Researcher: The target is a DUF3617 family protein from Alphaproteobacteria.

Target sequence: MFGQLRPGTWGIRERGEDRARRVCLRSERDLVQLRHRGQSCRRIVIEDNASAATIQYSCGGSGYGRTSIRRESPDLVQLRTDGFDGGAPFSFEAEGRRVGDCR

Starting minibinder: NTKEAYLRFLKIMAKDIKKYDPEISNETIKIKKNAKKVFAGEKSLAKKVKKKSRKLMKKIEKALKTAGEELKILLEFLYQVLKSLVEYLSQ

Here is the predicted structure of the unmutated complex.
Amino acid sequence: MFGQLRPGTWGIRERGEDRARRVCLRSERDLVQLRHRGQSCRRIVIEDNASAATIQYSCGGSGYGRTSIRRESPDLVQLRTDGFDGGAPFSFEAEGRRVGDCR
Amino acid sequence: NTKEAYLRFLKIMAKDIKKYDPEISNETIKIKKNAKKVFAGEKSLAKKVKKKSRKLMKKIEKALKTAGEELKILLEFLYQVLKSLVEYLSQ
């Protein structure tokens, strides 16, 4: 699935929020670890095909996450992420859309 | 909300663990069903849900000693879910 996404800057908009957060998509971690960005975490691939992926990851004391991503086009994904940021639970959906190149 | 998050966490963990450890998966489903009843107003079940959750946490601690990498990552998440659920129900 991740090889089917165009590299570049992606806007990630959580459901219920007006603004998108921008991330440079360099690897799958940049879309998977939205609440643990920049951390090197252990992961398992639950599912990965041409149109969808589900990744479970562990950052030890910093928490855990499970992210499901469905690809609608090379520039558009729908994602759901569930887990703990430390001890704080998170569970949300977001839309990711490629908006340009990375600098 | 928090209640919906816990029920979702238990559902997805039971699904993902099933192929590795059906017994832990089944116990997780049972806890989810009882937790749903507690959240719907059957508060007398809260002690039972906490007791079963703690028992499953101890089973997970044992399983982690011999789990392969894939199962270990799944069980660590489920353990955190159960711990957080017990704390939530103890307020």

All structures and outcomes here are computed predictions, with no binding measurements behind them.

What does Leu74→Phe do to the binder? The leucine, on helix 4, touches the target's Gln56.

Modeller: It ranks lower than the starting design, which remains the baseline. The ring keeps Gln56 and reaches target Ile46, but binder Ile12 loses touch with target Asp82. The extra bulk may nudge helix 1 out of place.

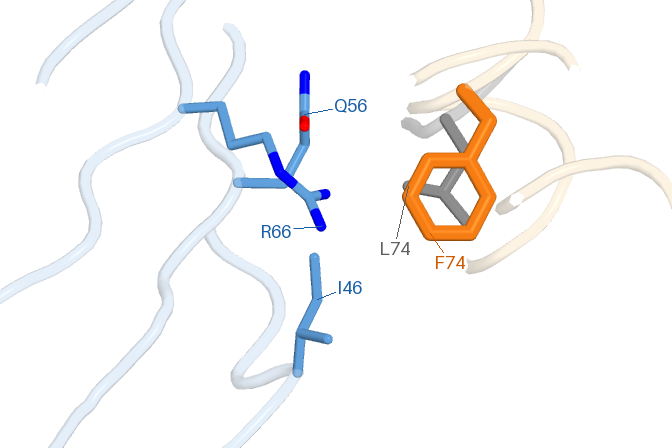
Leu74→Phe near Ile46, Gln56 and Arg66, with the old side chain gray, the new one orange and target residues blue, as in all close-ups. Here and below, any dashes link polar atoms that lie close in one sampled model; the text goes by what most predictions agree on, which may be fewer bonds.

Researcher: What about Asp16→Ile/Tyr20→Phe on helix 1? Asp16 touches the target's Ile46 and forms a salt bridge with Arg66, while Tyr20 has no lasting target contact.

Modeller: The pair ranks far lower, and no reliable binding arrangement emerges. Isoleucine cannot offer Arg66 a polar partner, which may be the trouble, but the two changes cannot be judged separately.

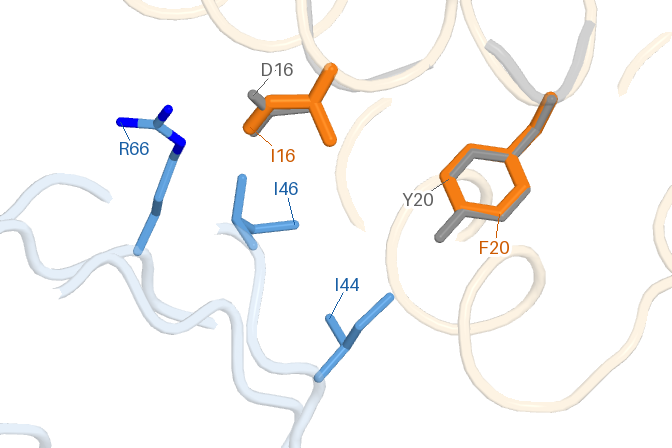
Asp16→Ile/Tyr20→Phe laid onto the earlier design's pose, near Ile44, Ile46 and Arg66.

Researcher: And Ala5→Met? This helix 1 alanine only grazes the target's Ser91.

Modeller: That is a better predicted binder and becomes the baseline. Methionine lies against target Pro89, Phe90 and Ser91. Its length probably lets it cover a stretch of strand that alanine's methyl group could hardly reach.

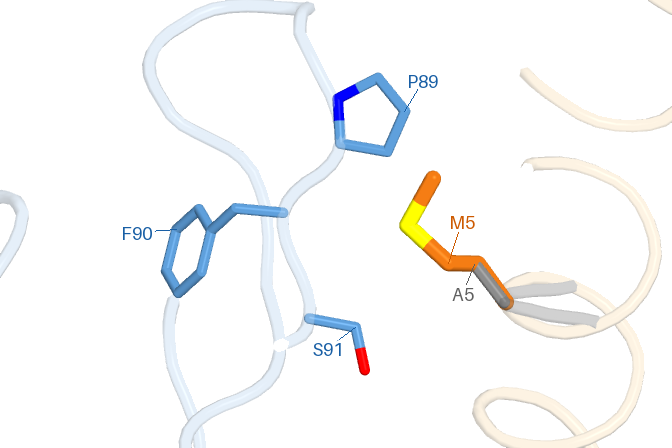
Ala5→Met with Pro89, Phe90 and Ser91.

Researcher: How does Phe77→Tyr fare? The helix 4 ring sits against target Gln56, Tyr64, Gly83 and Phe84.

Modeller: It is predicted to destabilize the complex severely. Tyrosine keeps those neighbours, adds Gly65 and hydrogen-bonds to the backbone of Asp82 and Gly83. However, binder Met5 loses Phe90, and Phe9 loses Pro89 and Ser91. Accommodating the hydroxyl seems to shift the binder, costing more than the new bonds return.

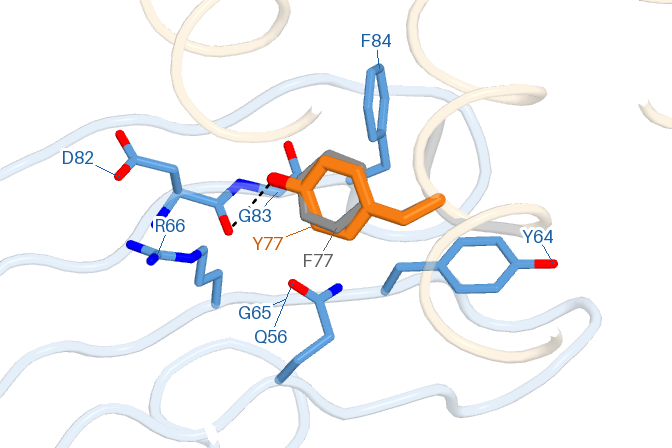
Phe77→Tyr among Gln56, Tyr64, Gly65, Arg66, Asp82, Gly83 and Phe84.

Researcher: What happens with Lys47→Asp, on helix 3, where the lysine makes no consistent contact with the target?

Modeller: The rank is essentially unchanged, so the baseline stays. Aspartate makes no such contact either, and the charge reversal is probably too remote to matter.

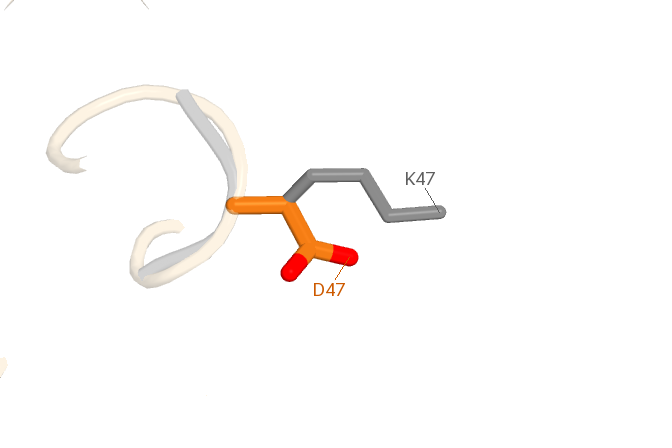
Lys47→Asp, with no target residue close enough to draw.

Researcher: And Val81→Thr? The valine, on helix 4, rests against the target's Phe84.

Modeller: This is predicted to boost binding and joins Met5 in the baseline. Threonine, similar in shape but carrying a hydroxyl, still touches Phe84. Binder Lys72 is no longer close to the like-charged target Arg42, but the contacts give no clear explanation for the gain.

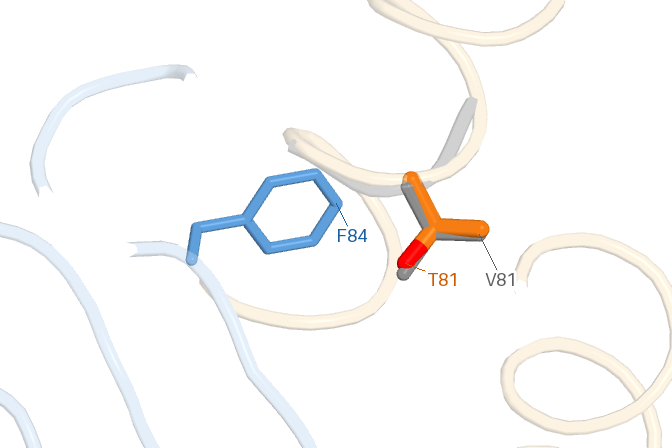
Val81→Thr beside Phe84.

Researcher: What of Arg8→Met/Phe77→Leu? Arg8, on helix 1, forms a salt bridge with target Asp82 and touches Arg80, with Arg66 also nearby. Phe77 now contacts Gln56, Tyr64, Gly65, Asp82, Gly83 and Phe84.

Modeller: The candidate is a much poorer predicted binder, with no dependable placement on the target. Methionine would relieve repulsion from the arginines but forfeit the salt bridge, and leucine removes a broad ring. Either loss could be responsible.

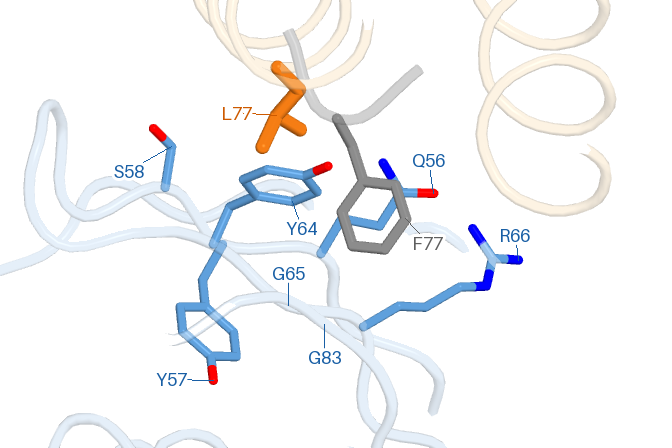
The Phe77→Leu change with Gln56, Tyr57, Ser58, Tyr64, Gly65, Arg66 and Gly83.

Researcher: How about Glu70→Asn? That helix 4 glutamate leans on the target's Ile44.

Modeller: It ranks about level and is not kept. Asparagine also touches Ile44, which suggests that the contact does not depend on a negative charge.

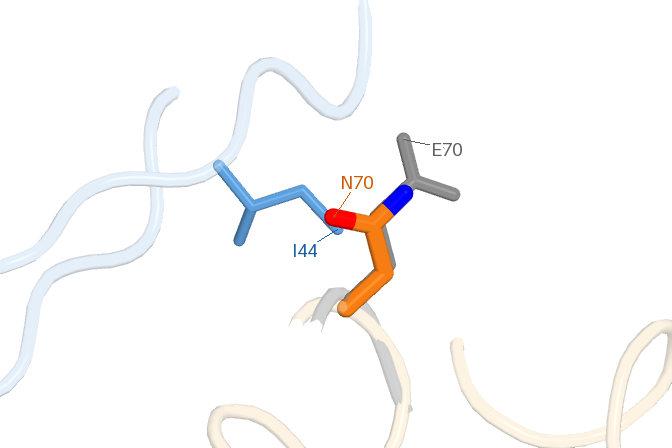
Glu70→Asn beside Ile44.

Researcher: What does Phe9→Met do? This helix 1 ring covers target Asp82, Gly83, Phe84 and Pro89.

Modeller: It is predicted to diminish binding. Methionine retains only Asp82, and binder Met5 loses Phe90. Binder Arg8 gains a hydrogen bond to Ser91 but fits less closely against Asp82. A flat ring probably covers the exposed backbone at Gly83 better than a flexible chain can.

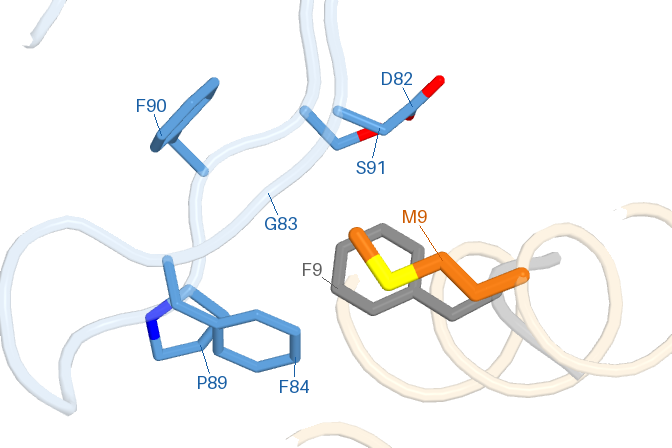
Phe9→Met with Asp82, Gly83, Phe84, Pro89, Phe90 and Ser91.

Researcher: And Phe77→Leu alone, replacing the ring that lies between the target's Tyr64 and Gly83 strands?

Modeller: It ranks far below the baseline, even with Arg8 intact. Leucine touches Gln56, Tyr64 and Phe84 but misses Gly65, Asp82 and Gly83, and helix 1 loses contacts too. Glycines have no side chain, so they likely leave a hollow that phenylalanine fills and leucine cannot.

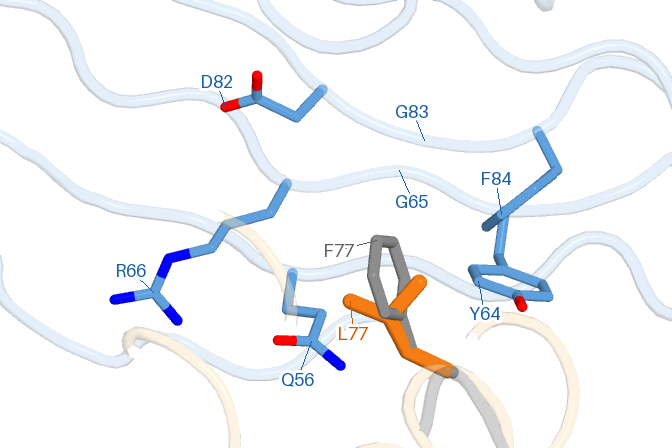
Phe77→Leu among Gln56, Tyr64, Gly65, Arg66, Asp82, Gly83 and Phe84.

Researcher: What about Met5→Lys, where methionine runs along target Pro89, Phe90 and Ser91?

Modeller: Predicted binding hardly moves, and methionine stays. Lysine reaches the same residues, while binder Tyr6 picks up Pro89. Its long carbon chain can apparently stand in for methionine's, so reach seems more important here than the chemistry of the tip.

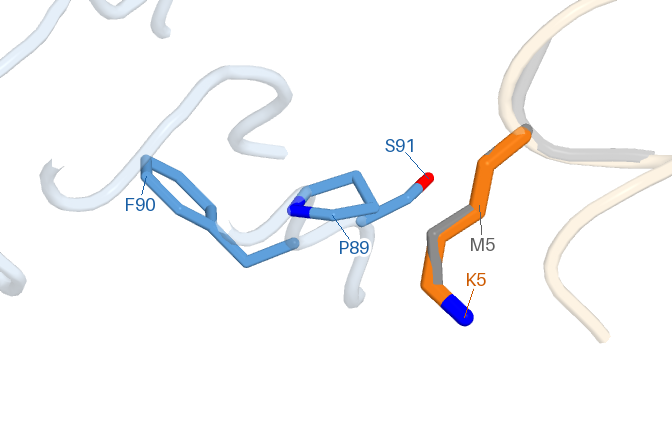
Met5→Lys with Pro89, Phe90 and Ser91.

Researcher: How does Phe9→Leu/Glu76→Ser fare? Phe9 spans target Asp82 to Phe84, plus Pro89. Glu76, on helix 4, has a salt bridge to Arg42, a hydrogen bond to Ser58 and contact with Tyr64.

Modeller: Together they are predicted to diminish binding sharply. Leucine keeps Asp82 and Phe84 but loses Gly83 and Pro89. Serine keeps only Tyr64, being uncharged and probably too short for the polar links. Both helices give something up, so neither change can take all the blame.

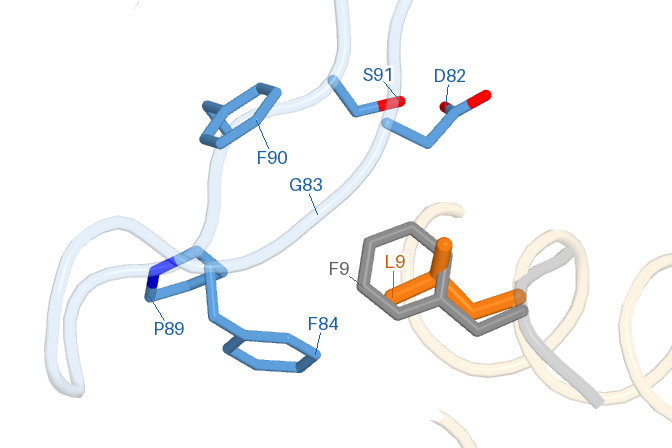
The Phe9→Leu change with Asp82, Gly83, Phe84, Pro89, Phe90 and Ser91.

Researcher: And Glu70→Met, at the position touching the target's Ile44?

Modeller: There is no real difference in rank, so glutamate remains. Methionine meets Ile44 just as glutamate and asparagine do. A greasier side chain earns nothing, perhaps because the contact is peripheral.

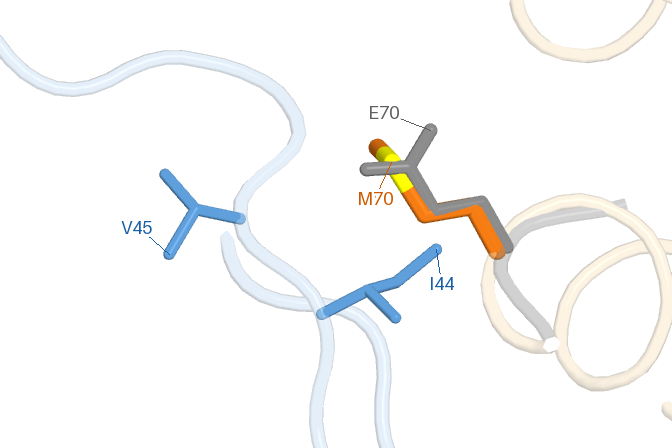
Glu70→Met near Ile44 and Val45.

Researcher: What happens with Ile12→Leu/Asp16→Ser on helix 1? Ile12 touches target Arg66 and Asp82, and Asp16 has its salt bridge to Arg66.

Modeller: The pair is predicted to stabilize the complex, and both enter the baseline. Leucine keeps Arg66 but not Asp82, and serine hydrogen-bonds to Arg66. Binder Met13 now reaches Gln56 and Arg66, although Phe9 loses Pro89 and Leu74 loses Gln56. The helix may settle more comfortably around Arg66 while still giving it a polar partner. Which change helps is unresolved.

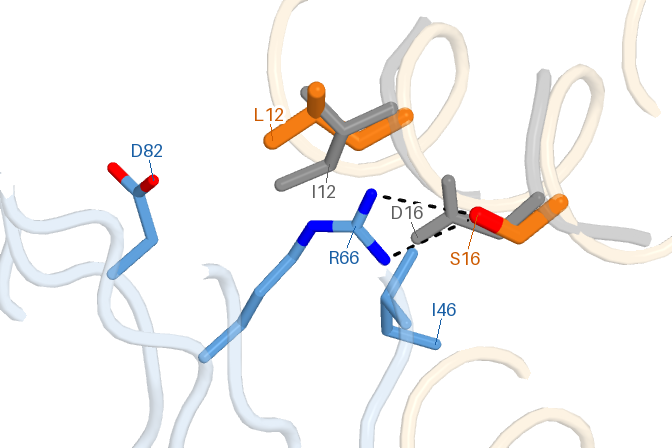
Ile12→Leu/Asp16→Ser with Ile46, Arg66 and Asp82.

Researcher: What of Gln80→Met/Ser84→Gln on helix 4? Both touch the target's Phe84, and Gln80 also meets Tyr64.

Modeller: The candidate ranks much the same and is not carried forward. Those contacts persist, and the new glutamine hydrogen-bonds to the backbone of target Gly87, in a loop. Binder Phe77 loses Gln56 and Thr81 loses Phe84, so gains and losses may cancel.

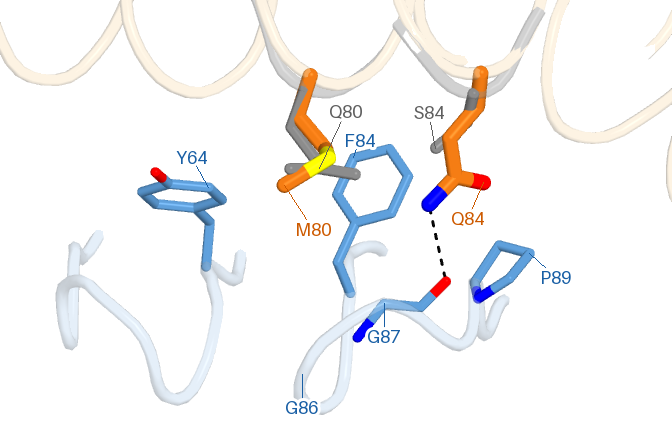
Gln80→Met/Ser84→Gln with Tyr64, Phe84, Gly86, Gly87 and Pro89.

Researcher: And Phe9→Leu by itself? In this baseline the ring touches target Asp82, Gly83, Phe84 and Ser91.

Modeller: It is a poorer predicted binder. Leucine misses Gly83 and Ser91, and binder Met5 again loses Phe90; new hydrogen bonds elsewhere do not compensate. As with methionine, the missing ring is the likely cause. The steeper fall alongside Glu76→Ser hints that Glu76 matters too, although that comparison used a different baseline.

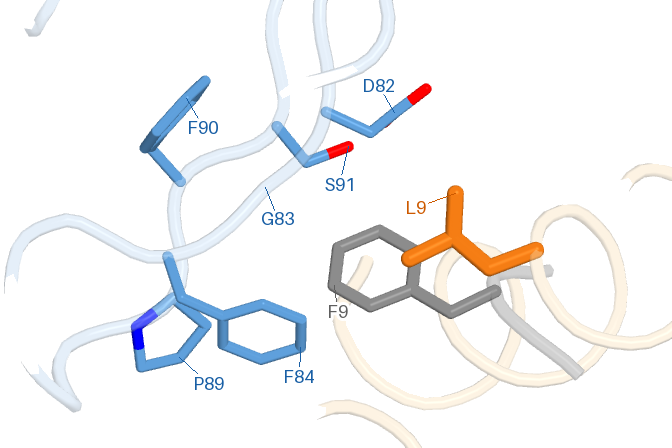
Phe9→Leu with Asp82, Gly83, Phe84, Pro89, Phe90 and Ser91.

Researcher: How about Glu76→Ile/Phe77→His? Glu76 engages target Arg42, Ser58 and Tyr64, while Phe77 touches Gln56, Tyr64, Gly65, Asp82 and Gly83.

Modeller: The rank drops a long way. Isoleucine makes no lasting target contact. Histidine leaves the glycines and hydrogen-bonds to Gln56 and Ser58, and binder Phe9 trades Phe84 for Tyr64. The binder appears to slip across the sheet, whether from the lost salt bridge, the smaller polar ring or both.

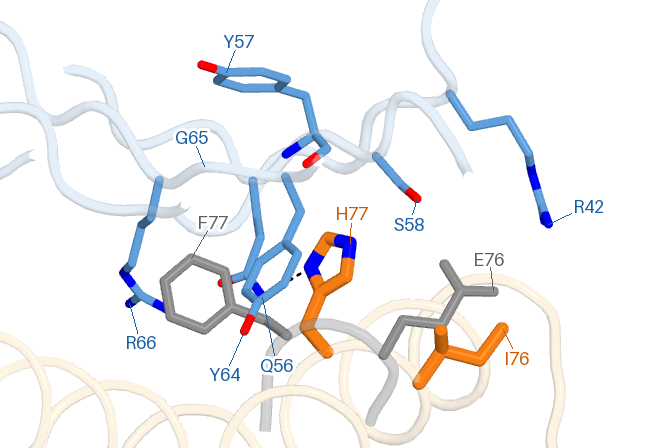
Glu76→Ile/Phe77→His with Arg42, Gln56, Tyr57, Ser58, Tyr64, Gly65 and Arg66.

Researcher: And Phe77→Gln, replacing that same ring over the target's Gly65 and Gly83?

Modeller: It is predicted to destabilize the complex greatly, leaving no trustworthy bound structure to inspect. A flexible, polar side chain is presumably ill suited to a site that seems to need a flat, nonpolar one.

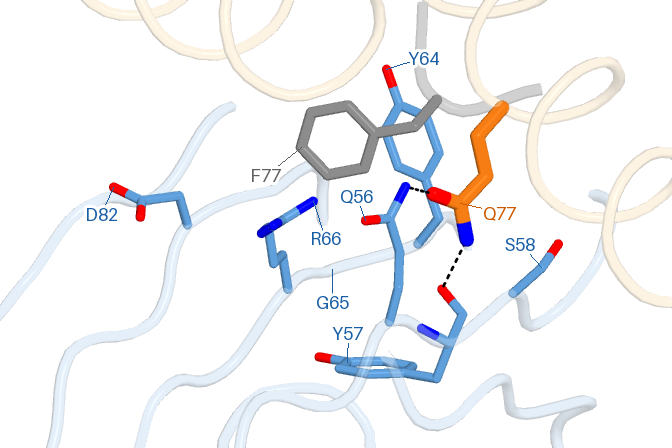
Phe77→Gln with Gln56, Tyr57, Ser58, Tyr64, Gly65, Arg66 and Asp82.

Researcher: Which design comes out best overall?

Modeller: The one carrying Ala5→Met/Ile12→Leu/Asp16→Ser/Val81→Thr. It is a far better predicted binder than the start, and its interface is modelled with confidence.

Final sequence: NTKEMYLRFLKLMAKSIKKYDPEISNETIKIKKNAKKVFAGEKSLAKKVKKKSRKLMKKIEKALKTAGEELKILLEFLYQTLKSLVEYLSQ

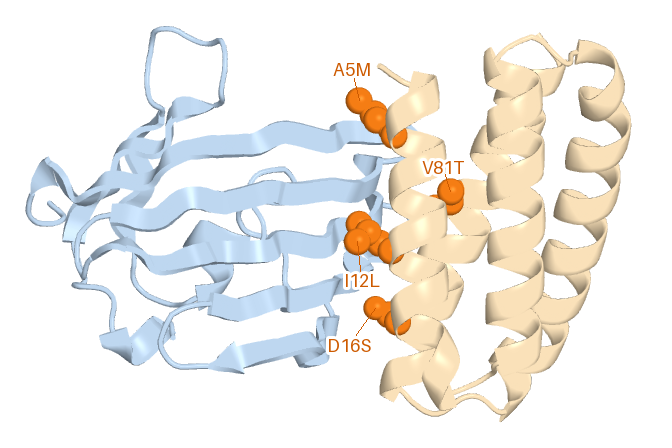
The whole final complex, with the target pale blue, the binder pale orange and side chains that differ from the start as orange spheres.

Researcher: So what does this target want from a binder?

Modeller: The predictions favor helices 1 and 4 lying across its strands, with phenylalanines at binder positions 9 and 77 covering the patch around Gly83. Position 77 is the most demanding, as even an added hydroxyl costs heavily. Position 5 prefers a long side chain that reaches Pro89 through Ser91, and threonine is favored over valine at 81. Ile73, never varied, makes broad contact around Ile44 and Gln56.

Around that core, the predictions favor polar partners for the target's charges: binder Glu69 and Glu76 for Arg42, Arg8 for Asp82, and Ser16, accompanied by Leu12, for Arg66. None of these was varied alone, so their individual worth is less certain. Positions 47 and 70 tolerate the changes tried, as do 80 and 84 together. The predictions argue against replacing either phenylalanine, adding bulk at 74, or buying new hydrogen bonds at the expense of the fit on the sheet.